Designing a nanobody against a Bacilli excisionase

The target is an excisionase from Bacilli, or possibly one domain of it. The site is a largely helical surface with an adjoining loop, offering a mix of hydrophobic and acidic side chains. The binder is a 125-residue nanobody. All structures here are computed, and each effect comes from comparing predicted complexes, with nothing measured.

Target sequence: MTVRPWLSKEQFMKKYAKSDSTYAKRTEELRKHPIYSEAYIAPTTQEVWIDESIYQEFLIWKHQNKFK

Starting nanobody: QVQLVESGGGVVQTGDSLMLSCTVSGHISDRAILGWFRQTPRKQREFVAAIKVSNDFEIYGNSVKGRFTVSRDNAKNMVYLRMNSLKPEDTAVYFCAVLDGRSALVRNPNAYNYWGQGTQVTVSS

Modelled complex:
């Protein structure tokens, strides 16, 4: 059984979002994606994790689509 | 059990177009992703394109974006790859694959459950 690495908000912010406003912006973008929104894991409104492996694929997709 | 059979490969000239087809047999869920990969000798399988069954959302590898189009025909259980503006560097064996499970790692070949045998595409300069 393999457990995928999930990042807490704090852990995610250390790598990907230097402020709460950036965190909110990045997670909103992620949640709107028709496939990669699965990286955003929120069992409750207060418990949020992000599957980092899927998020990194999302970043590749964003890079390829940043001007369209 | 899911089975995949690719067809439509061949030898073409630089600048030509070619369409590959993949017949999907067996049951896949509406959450499945249908992908195309390619491989040259001594290299890892490279992600080419994918389409999500439930909503037809398309994802492309950087090297083929703007030139290749993935599509599907649900009634015929077919997925297609239309390849335009072919270059010698597109020469490879092309594989159709299904990701049906708990992963959204679309670009990762290790996430895919089922694979076809591949079809050779050769682009002459």
């Amino acid at each position: 059984m393999t457990v995928r690495p999930w990042l807490s908000k704090e852990q995610f912010m250390k790598k990907y979002a230097k402020s709460d406003s950036t965190y909110a912006k990045r997670t909103e973008e992620l949640r709107k994606h028709p496939i990669y929104s699965e990286a955003y894991i929120a069992p409750t409104t207060q418990e949020v994790w992000i599957d980092e492996s899927i998020y990194q694929e999302f970043l590749i997709w964003k890079h390829q689509n940043k001007f369209k | 059990q899911v089975q995949l059979v690719e067809s439509g490969g061949g030898v073409v000239q630089t600048g030509d177009s070619l369409m590959l087809s993949c017949t999907v047999s067996g049951h896949i869920s509406d959450r499945a992703i249908l992908g195309w990969f390619r491989q040259t000798p001594r290299k890892q399988r490279e992600f080419v394109a994918a389409i999500k069954v439930s909503n037809d959302f398309e994802i492309y590898g950087n090297s083929v974006k703007g030139r290749f189009t993935v599509s599907r025909d649900n009634a015929k259980n077919m997925v297609y790859l239309r390849m335009n503006s072919l270059k010698p560097e597109d020469t490879a064996v092309y594989f159709c694959a299904v990701l049906d499970g708990r992963s959204a790692l679309v670009r990762n070949p290790n996430a895919y459950n089922y694979w076809g045998q591949g079809t050779q595409v050769t682009v002459s300069s």

Numbering runs sequentially along each chain, without an antibody scheme. In the starting model, the nanobody's CDR2 covers the target's His33, Pro34 and Ile35 loop and reaches its Tyr36 and Trp61. CDR3 lies against the target's Glu38 and the helix running from Ser53 to Gln64, while framework Lys65 hydrogen bonds to target Gln64 and Asn65. Every substitution is in the nanobody, and each candidate is built from and compared with the template, the best design so far.

1. K52W, R102E and R107L together are expected to hurt severely. In the template, Lys52 of CDR2 rests on target Ile35, while Arg102 of CDR3 has no steady partner. Its fellow CDR3 residue Arg107 lies along the target's Glu57 and Ile60, hydrogen bonding to Glu57 through its backbone and also to Gln64. The candidate cannot be placed reliably, so the loss cannot be traced to any one substitution.

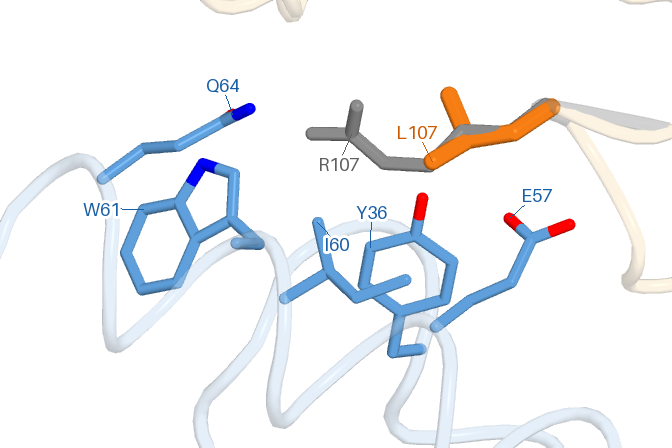
R107L laid onto the template's pose near target Glu57, Ile60 and Gln64, with the old side chain gray, the new one orange and target residues blue. The close-ups each come from a single predicted structure, whose polar contacts are dashed; some don't hold up in repeat predictions, and the text doesn't count them.

2. I59Y alone is expected to do serious harm. Ile59 of CDR2 sits against a hydrophobic cluster formed by the target's Ile35, Tyr36 and Trp61, and with tyrosine there the model finds no convincing complex. A compact, branched side chain suits such a cluster, whereas a long ring tipped with a hydroxyl probably does not fit.

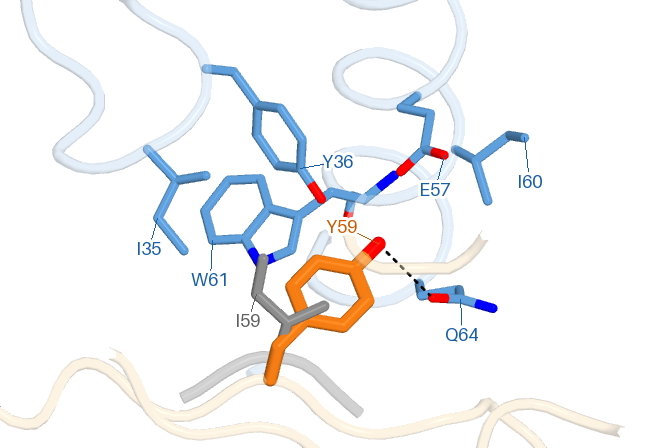
I59Y beside the target's Ile35, Tyr36 and Trp61.

3. Combining F57L, V106L and R107H is expected to hurt badly. The nanobody's Phe57 normally spans target His33, Pro34, Ile35 and Trp61, and the backbones of its Val106 and Arg107 both hydrogen bond to target Glu57. This candidate disturbs CDR2 and CDR3 at once and has no dependable binding mode, so either loop could be responsible.

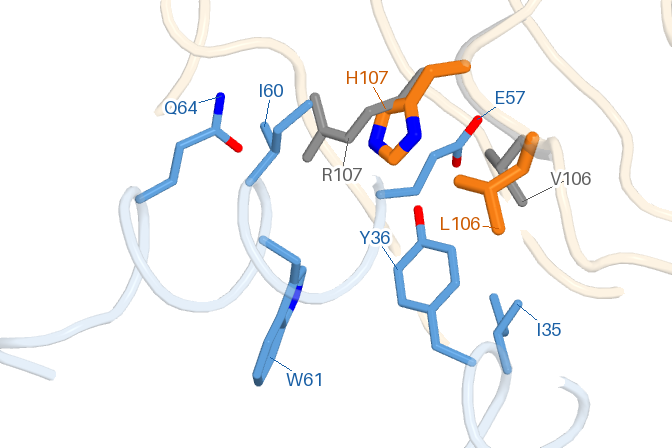
R107H and V106L laid onto the template's pose, with target Tyr36, Glu57, Ile60 and Gln64.

4. A large loss is expected from I33Y, L105K and R107Y. Ile33 of CDR1 only grazes target Ile35, but Leu105 of CDR3 lies firmly against the target's Ser53, Ile54 and Glu57. Lysine might seem a natural partner for that glutamate, yet it gives up a branched hydrophobic surface. With two new tyrosines as well and an uncertain pose, the cause remains open.

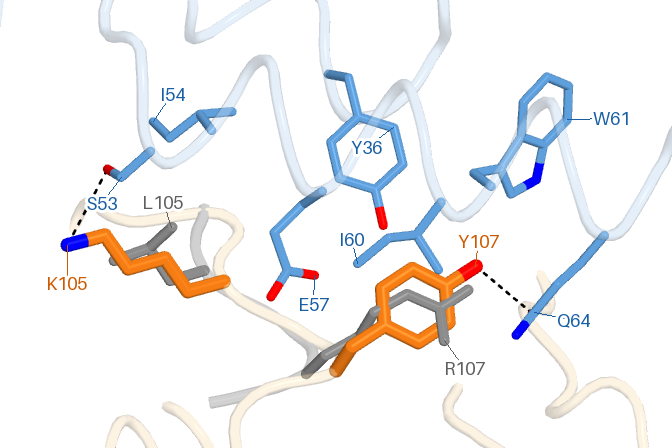
R107Y and L105K with the target's Ser53, Ile54, Glu57 and Ile60.

5. K52M, N55W and V106R are jointly expected to hurt a great deal. They remove the charge of Lys52 beside target Ile35, put a large ring where Asn55 brushes target Pro34, and lengthen the residue whose backbone bonds to target Glu57. Crowding is plausible, but no trustworthy arrangement emerges in which to check it.

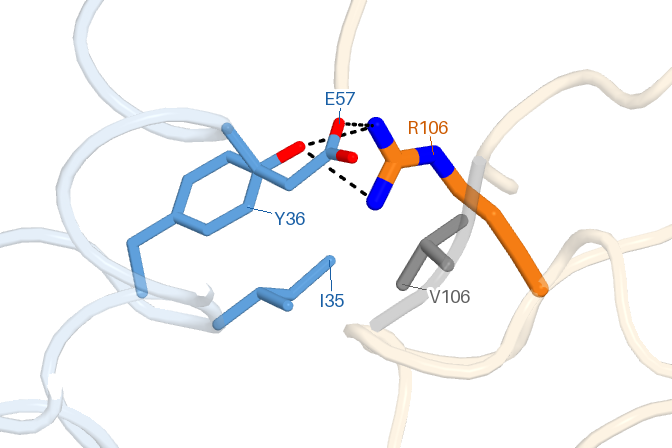
V106R near the target's Ile35, Tyr36 and Glu57.

6. With K52I, R102W and N108K, the expected effect is again very harmful. Of the nanobody residues replaced, Lys52 leans on target Ile35, Arg102 has no persistent contact, and Asn108 just reaches target Glu57. The candidate's position is unresolved. All three candidates that replace Lys52 have fared poorly, although none changes it alone.

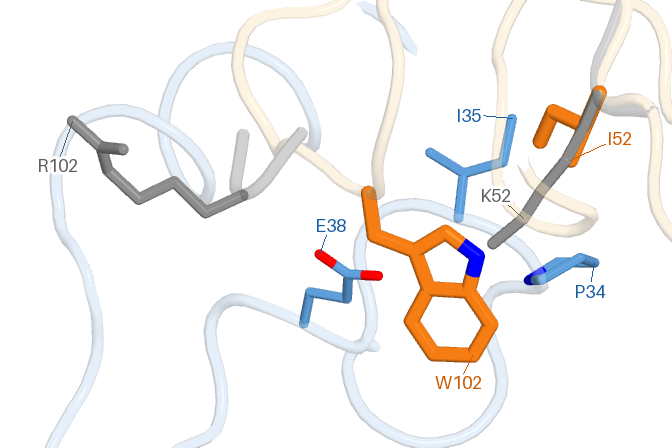
K52I and R102W laid onto the template's pose, near target Pro34, Ile35 and Glu38.

7. The single substitution N108Y is expected to hurt heavily. Asn108 of CDR3 makes only a glancing contact with target Glu57, yet with tyrosine the complex is no longer well defined. So small a contact does not explain so large a loss. The ring may be awkward beside the carboxylate, or it may alter the shape of CDR3.

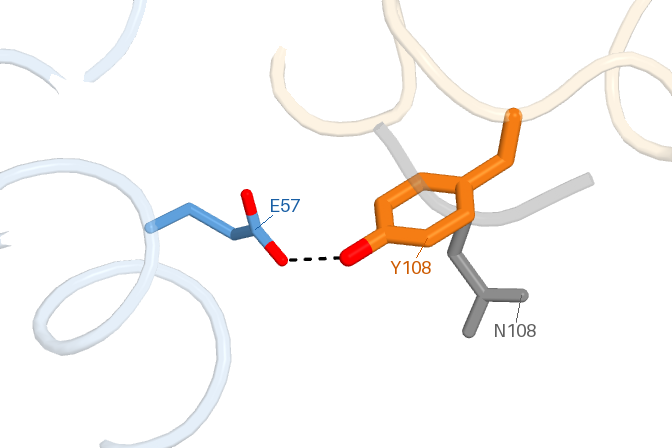
N108Y next to the target's Glu57.

8. R107L by itself is expected to help, and this candidate becomes the template. Leucine keeps the backbone hydrogen bond to target Glu57 and the contacts with Glu57 and Ile60, giving up the hydrogen bond to Gln64. A shorter hydrophobic side chain probably suits the surface around target Ile60. Elsewhere, the nanobody's Asn55 gains a hydrogen bond to the backbone of target Pro34 and its Val106 settles against target Tyr36, while its Ala104 eases away from target Glu38 and Ile54. The loss in candidate 1 therefore seems to have involved K52W, R102E or both.

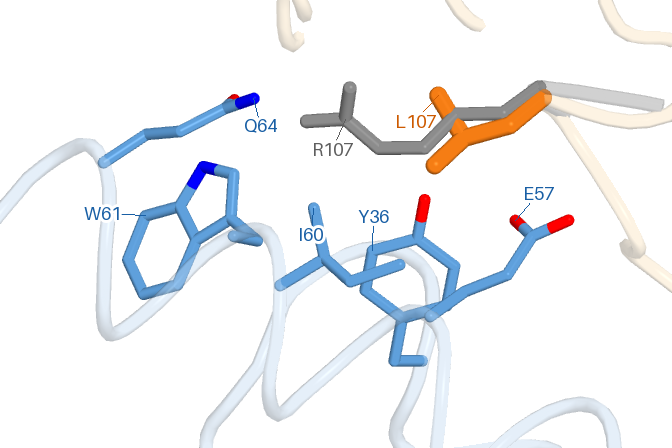
R107L with the target's Glu57, Ile60 and Gln64.

9. S54N is expected to make no real difference, so it is not carried forward. Neither serine nor asparagine at this CDR2 position keeps a steady contact with the target. Exchanging one small polar residue for another, away from the contact surface, presumably leaves the interface little to respond to.

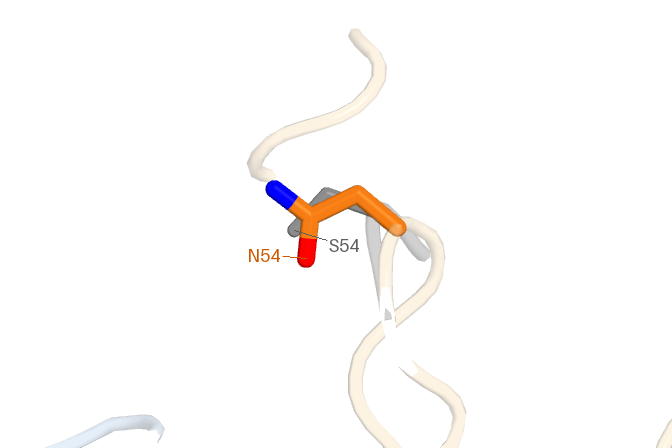
S54N, with no target residue close enough to be drawn.

10. F57H is expected to hurt sharply. Histidine still meets the target's Pro34 and Ile35 but loses His33 and Trp61, and the nanobody's Val106 comes away from target Tyr36. Phenylalanine bridges the target's loop and helix, and the smaller, more polar imidazole apparently cannot cover the same span. Being aromatic is not enough here.

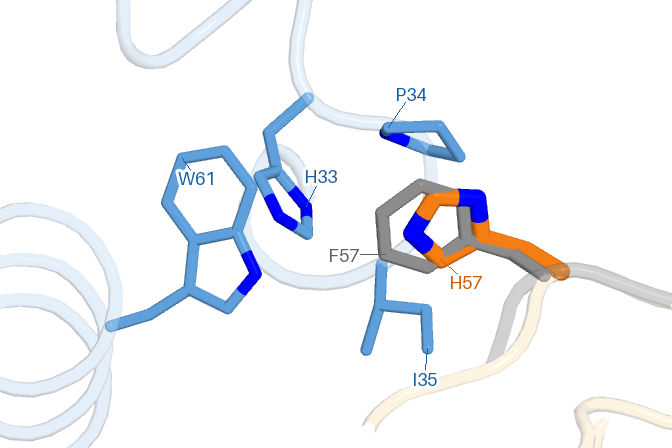
F57H among the target's His33, Pro34, Ile35 and Trp61.

11. L105S is expected to hurt, though less drastically. Serine only skims the target's Ser53, Ile54 and Glu57, all of which leucine covers well, and the nanobody's Ile59 loses target Trp61. Its Ala104 regains target Glu38 and Ile54, but that does not compensate. The likely cost is the nonpolar surface that leucine buries against the helix.

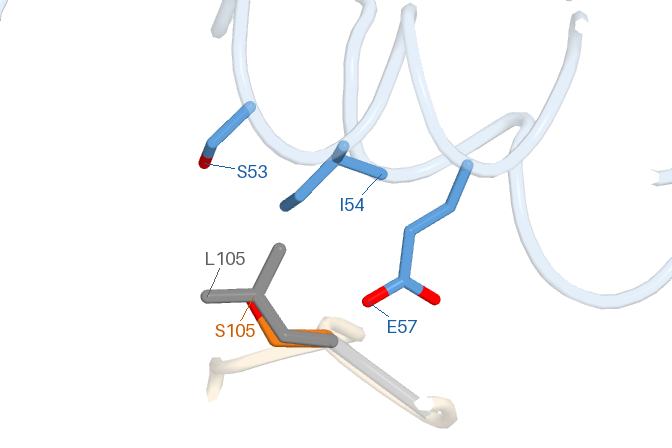
L105S facing the target's Ser53, Ile54 and Glu57.

12. Substantial harm is expected from L107P. Proline still touches target Glu57, but it has no amide hydrogen to donate, and both the backbone hydrogen bond and the contact with target Ile60 disappear. The neighbouring Val106 loses its own backbone bond to that glutamate, and Leu105 also pulls away from it. The nanobody's Lys52 gains a bond to the backbone of target Pro34, and its Ala104 meets target Glu38 and Ile54, without rescuing the design. This is good evidence that the CDR3 main chain is itself a recognition element.

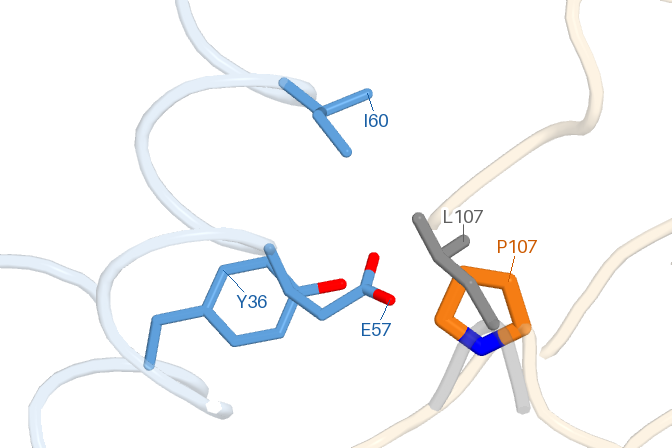
L107P near the target's Tyr36, Glu57 and Ile60.

13. F57L, S103G and L107R in combination are expected to hurt greatly. The nanobody loses its ring against the target loop, takes a flexible glycine where Ser103 lightly met target Asp51 and Ile54, and returns to arginine beside target Ile60. No reliable pose results. Because the starting design docks with Arg107, the other two substitutions are stronger suspects, particularly F57L in light of candidate 10.

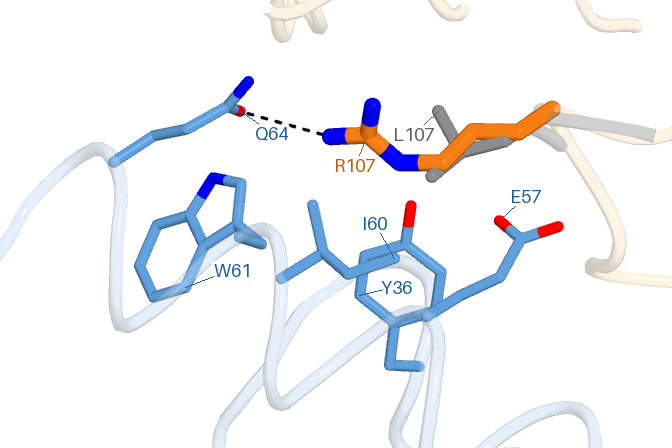
L107R with the target's Glu57, Ile60 and Gln64.

14. K52N, A104W and V106Y are expected to cause a major setback. The nanobody's Ala104 sits loosely among target Ile35, Tyr36, Glu38, Ile54 and Glu57, and its Val106 already lies against target Tyr36. Two large rings may overfill this space, but the model cannot settle on a placement, and shortening Lys52 beside target Ile35 could contribute too.

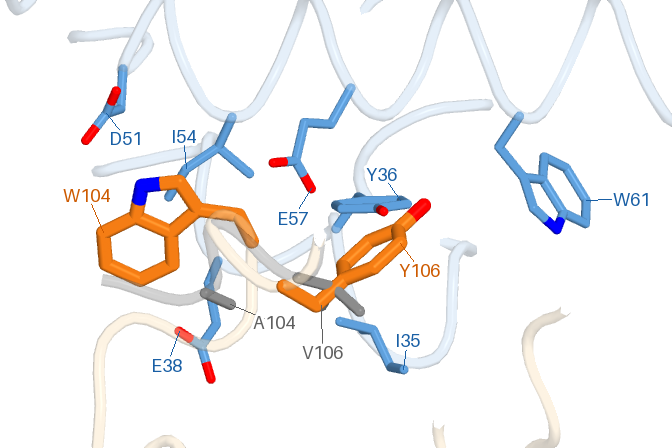
A104W and V106Y laid onto the template's pose, near target Ile35, Tyr36, Glu38 and Ile54.

15. L107E is expected to hurt profoundly. Leucine lies against the target's Glu57 and Ile60, and glutamate in its place leaves no credible complex. It would put a negative charge beside another carboxylate and a hydrophobic side chain. Repulsion is a reasonable inference, since both neutral leucine and positive arginine are accommodated here.

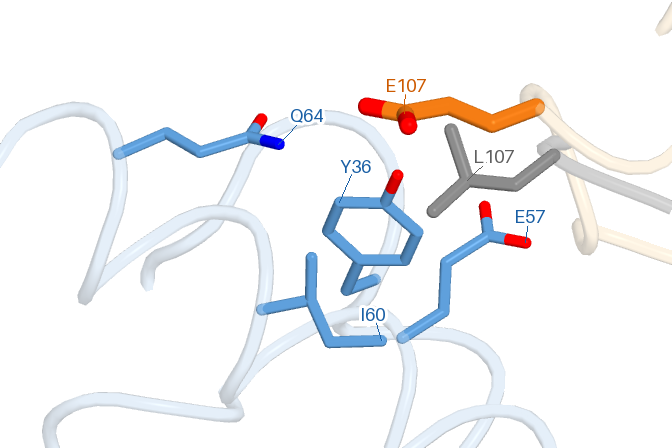
L107E beside the target's Glu57 and Ile60.

16. Together, N55I, F57Y and L107H are expected to hurt markedly. The nanobody's Ile55 touches target Pro34 but lacks asparagine's hydrogen bond. Its Tyr57 gains a hydrogen bond to target His33 and loses Trp61, while its His107 adds one to target Glu57 and loses Ile60. In CDR3, Val106 also leaves target Tyr36, though Ala104 regains target Glu38 and Ile54. No substitution is isolated, but the new polar bonds seem a poor exchange for the hydrophobic contacts lost.

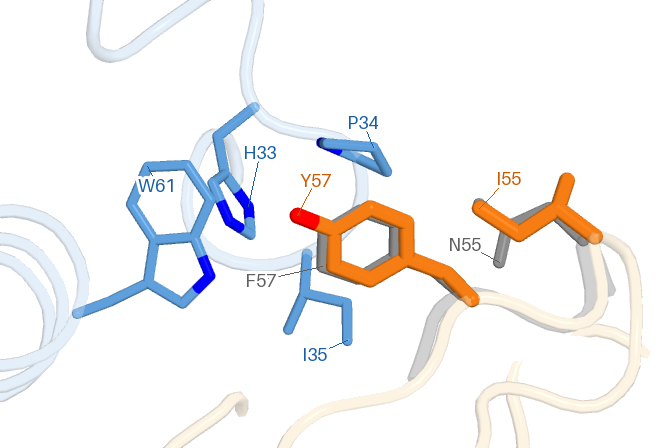
F57Y and N55I with the target's His33, Pro34, Ile35 and Trp61.

17. S103A, A104V and N108K as a set are expected to help, and all three enter the template. The nanobody's Val104 now fits against target Ile35, Glu38 and Ile54, which alanine only brushed. Its Lys108 forms a salt bridge with target Glu57, while its Ala103 stays peripheral, near target Arg4 and Ile54. In the other loops, Ile33 closes onto target Ile35 and Lys52 bonds to the backbone of target Pro34. Better filling and complementary charge are both plausible reasons, and the credit cannot be divided. N108K also appeared in candidate 6, with different companions and an earlier template.

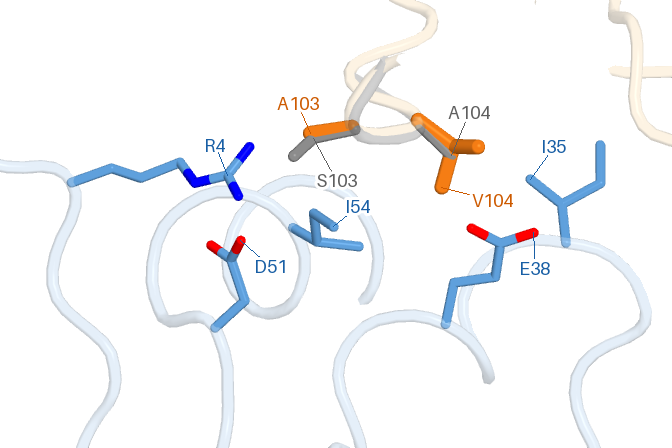
A104V and S103A near the target's Arg4, Ile35, Glu38 and Ile54.

18. I33L, N55G and V104H are expected to hurt considerably, and the template stays as it is. The nanobody's Ile33 and Val104 both bear on target Ile35, and its Asn55 bonds to the backbone of target Pro34. Reshaping the first, placing a polar ring at the second and removing the third side chain leaves the docking uncertain. Any of these could unsettle the grip on the target loop.

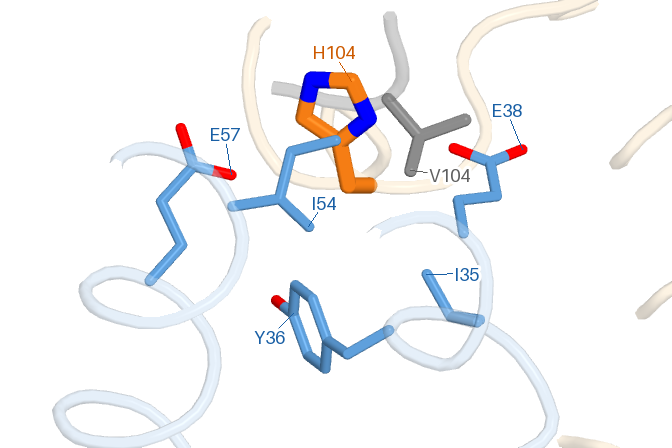
V104H among the target's Ile35, Glu38 and Ile54.

The best design overall is candidate 17, carrying S103A, A104V, R107L and N108K, all in CDR3. It is predicted to be far better than the starting nanobody, although confidence in its interface is only moderate. Its model also shows a salt bridge between Arg31 of CDR1 and target Glu38, and retains the framework bonds from Lys65.

Final nanobody: QVQLVESGGGVVQTGDSLMLSCTVSGHISDRAILGWFRQTPRKQREFVAAIKVSNDFEIYGNSVKGRFTVSRDNAKNMVYLRMNSLKPEDTAVYFCAVLDGRAVLVLKPNAYNYWGQGTQVTVSS

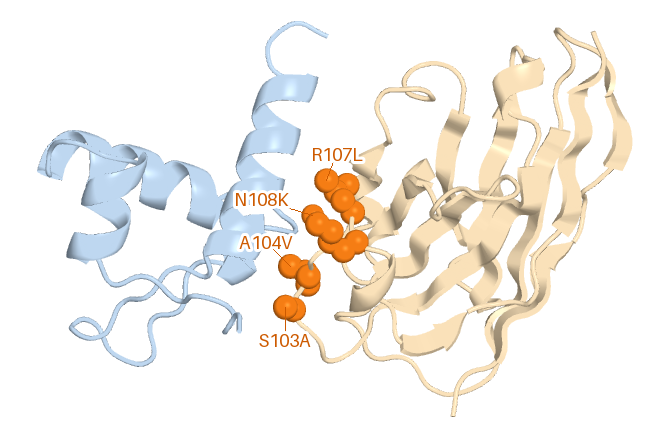
The final complex, with the target pale blue, the nanobody pale orange and side chains that differ from the start as orange spheres.

The predictions favor a binder that covers the target's hydrophobic patch closely and surrounds its Glu57 with suitable partners. In CDR2, that means phenylalanine at 57 to span target His33 through Ile35 and Trp61, and compact isoleucine at 59 against target Ile35, Tyr36 and Trp61. The nanobody's Lys52 and Asn55 supply hydrogen bonds to the backbone of target Pro34, and its Ile33 adds cover on target Ile35, though none of the three is changed in isolation.

In CDR3, the models prefer aliphatic side chains of modest size: valine at 104 and 106, and leucine at 105 and 107, with the clearest evidence for the leucines. Target Glu57 is best served by backbone hydrogen bonds from positions 106 and 107, probably supported by lysine at 108. The predictions argue against proline or glutamate at nanobody position 107, histidine at 57, serine at 105 and tyrosine at 59 or 108. More tentatively, they discourage adding bulky rings to CDR3 or trading hydrophobic contact for extra hydrogen bonds.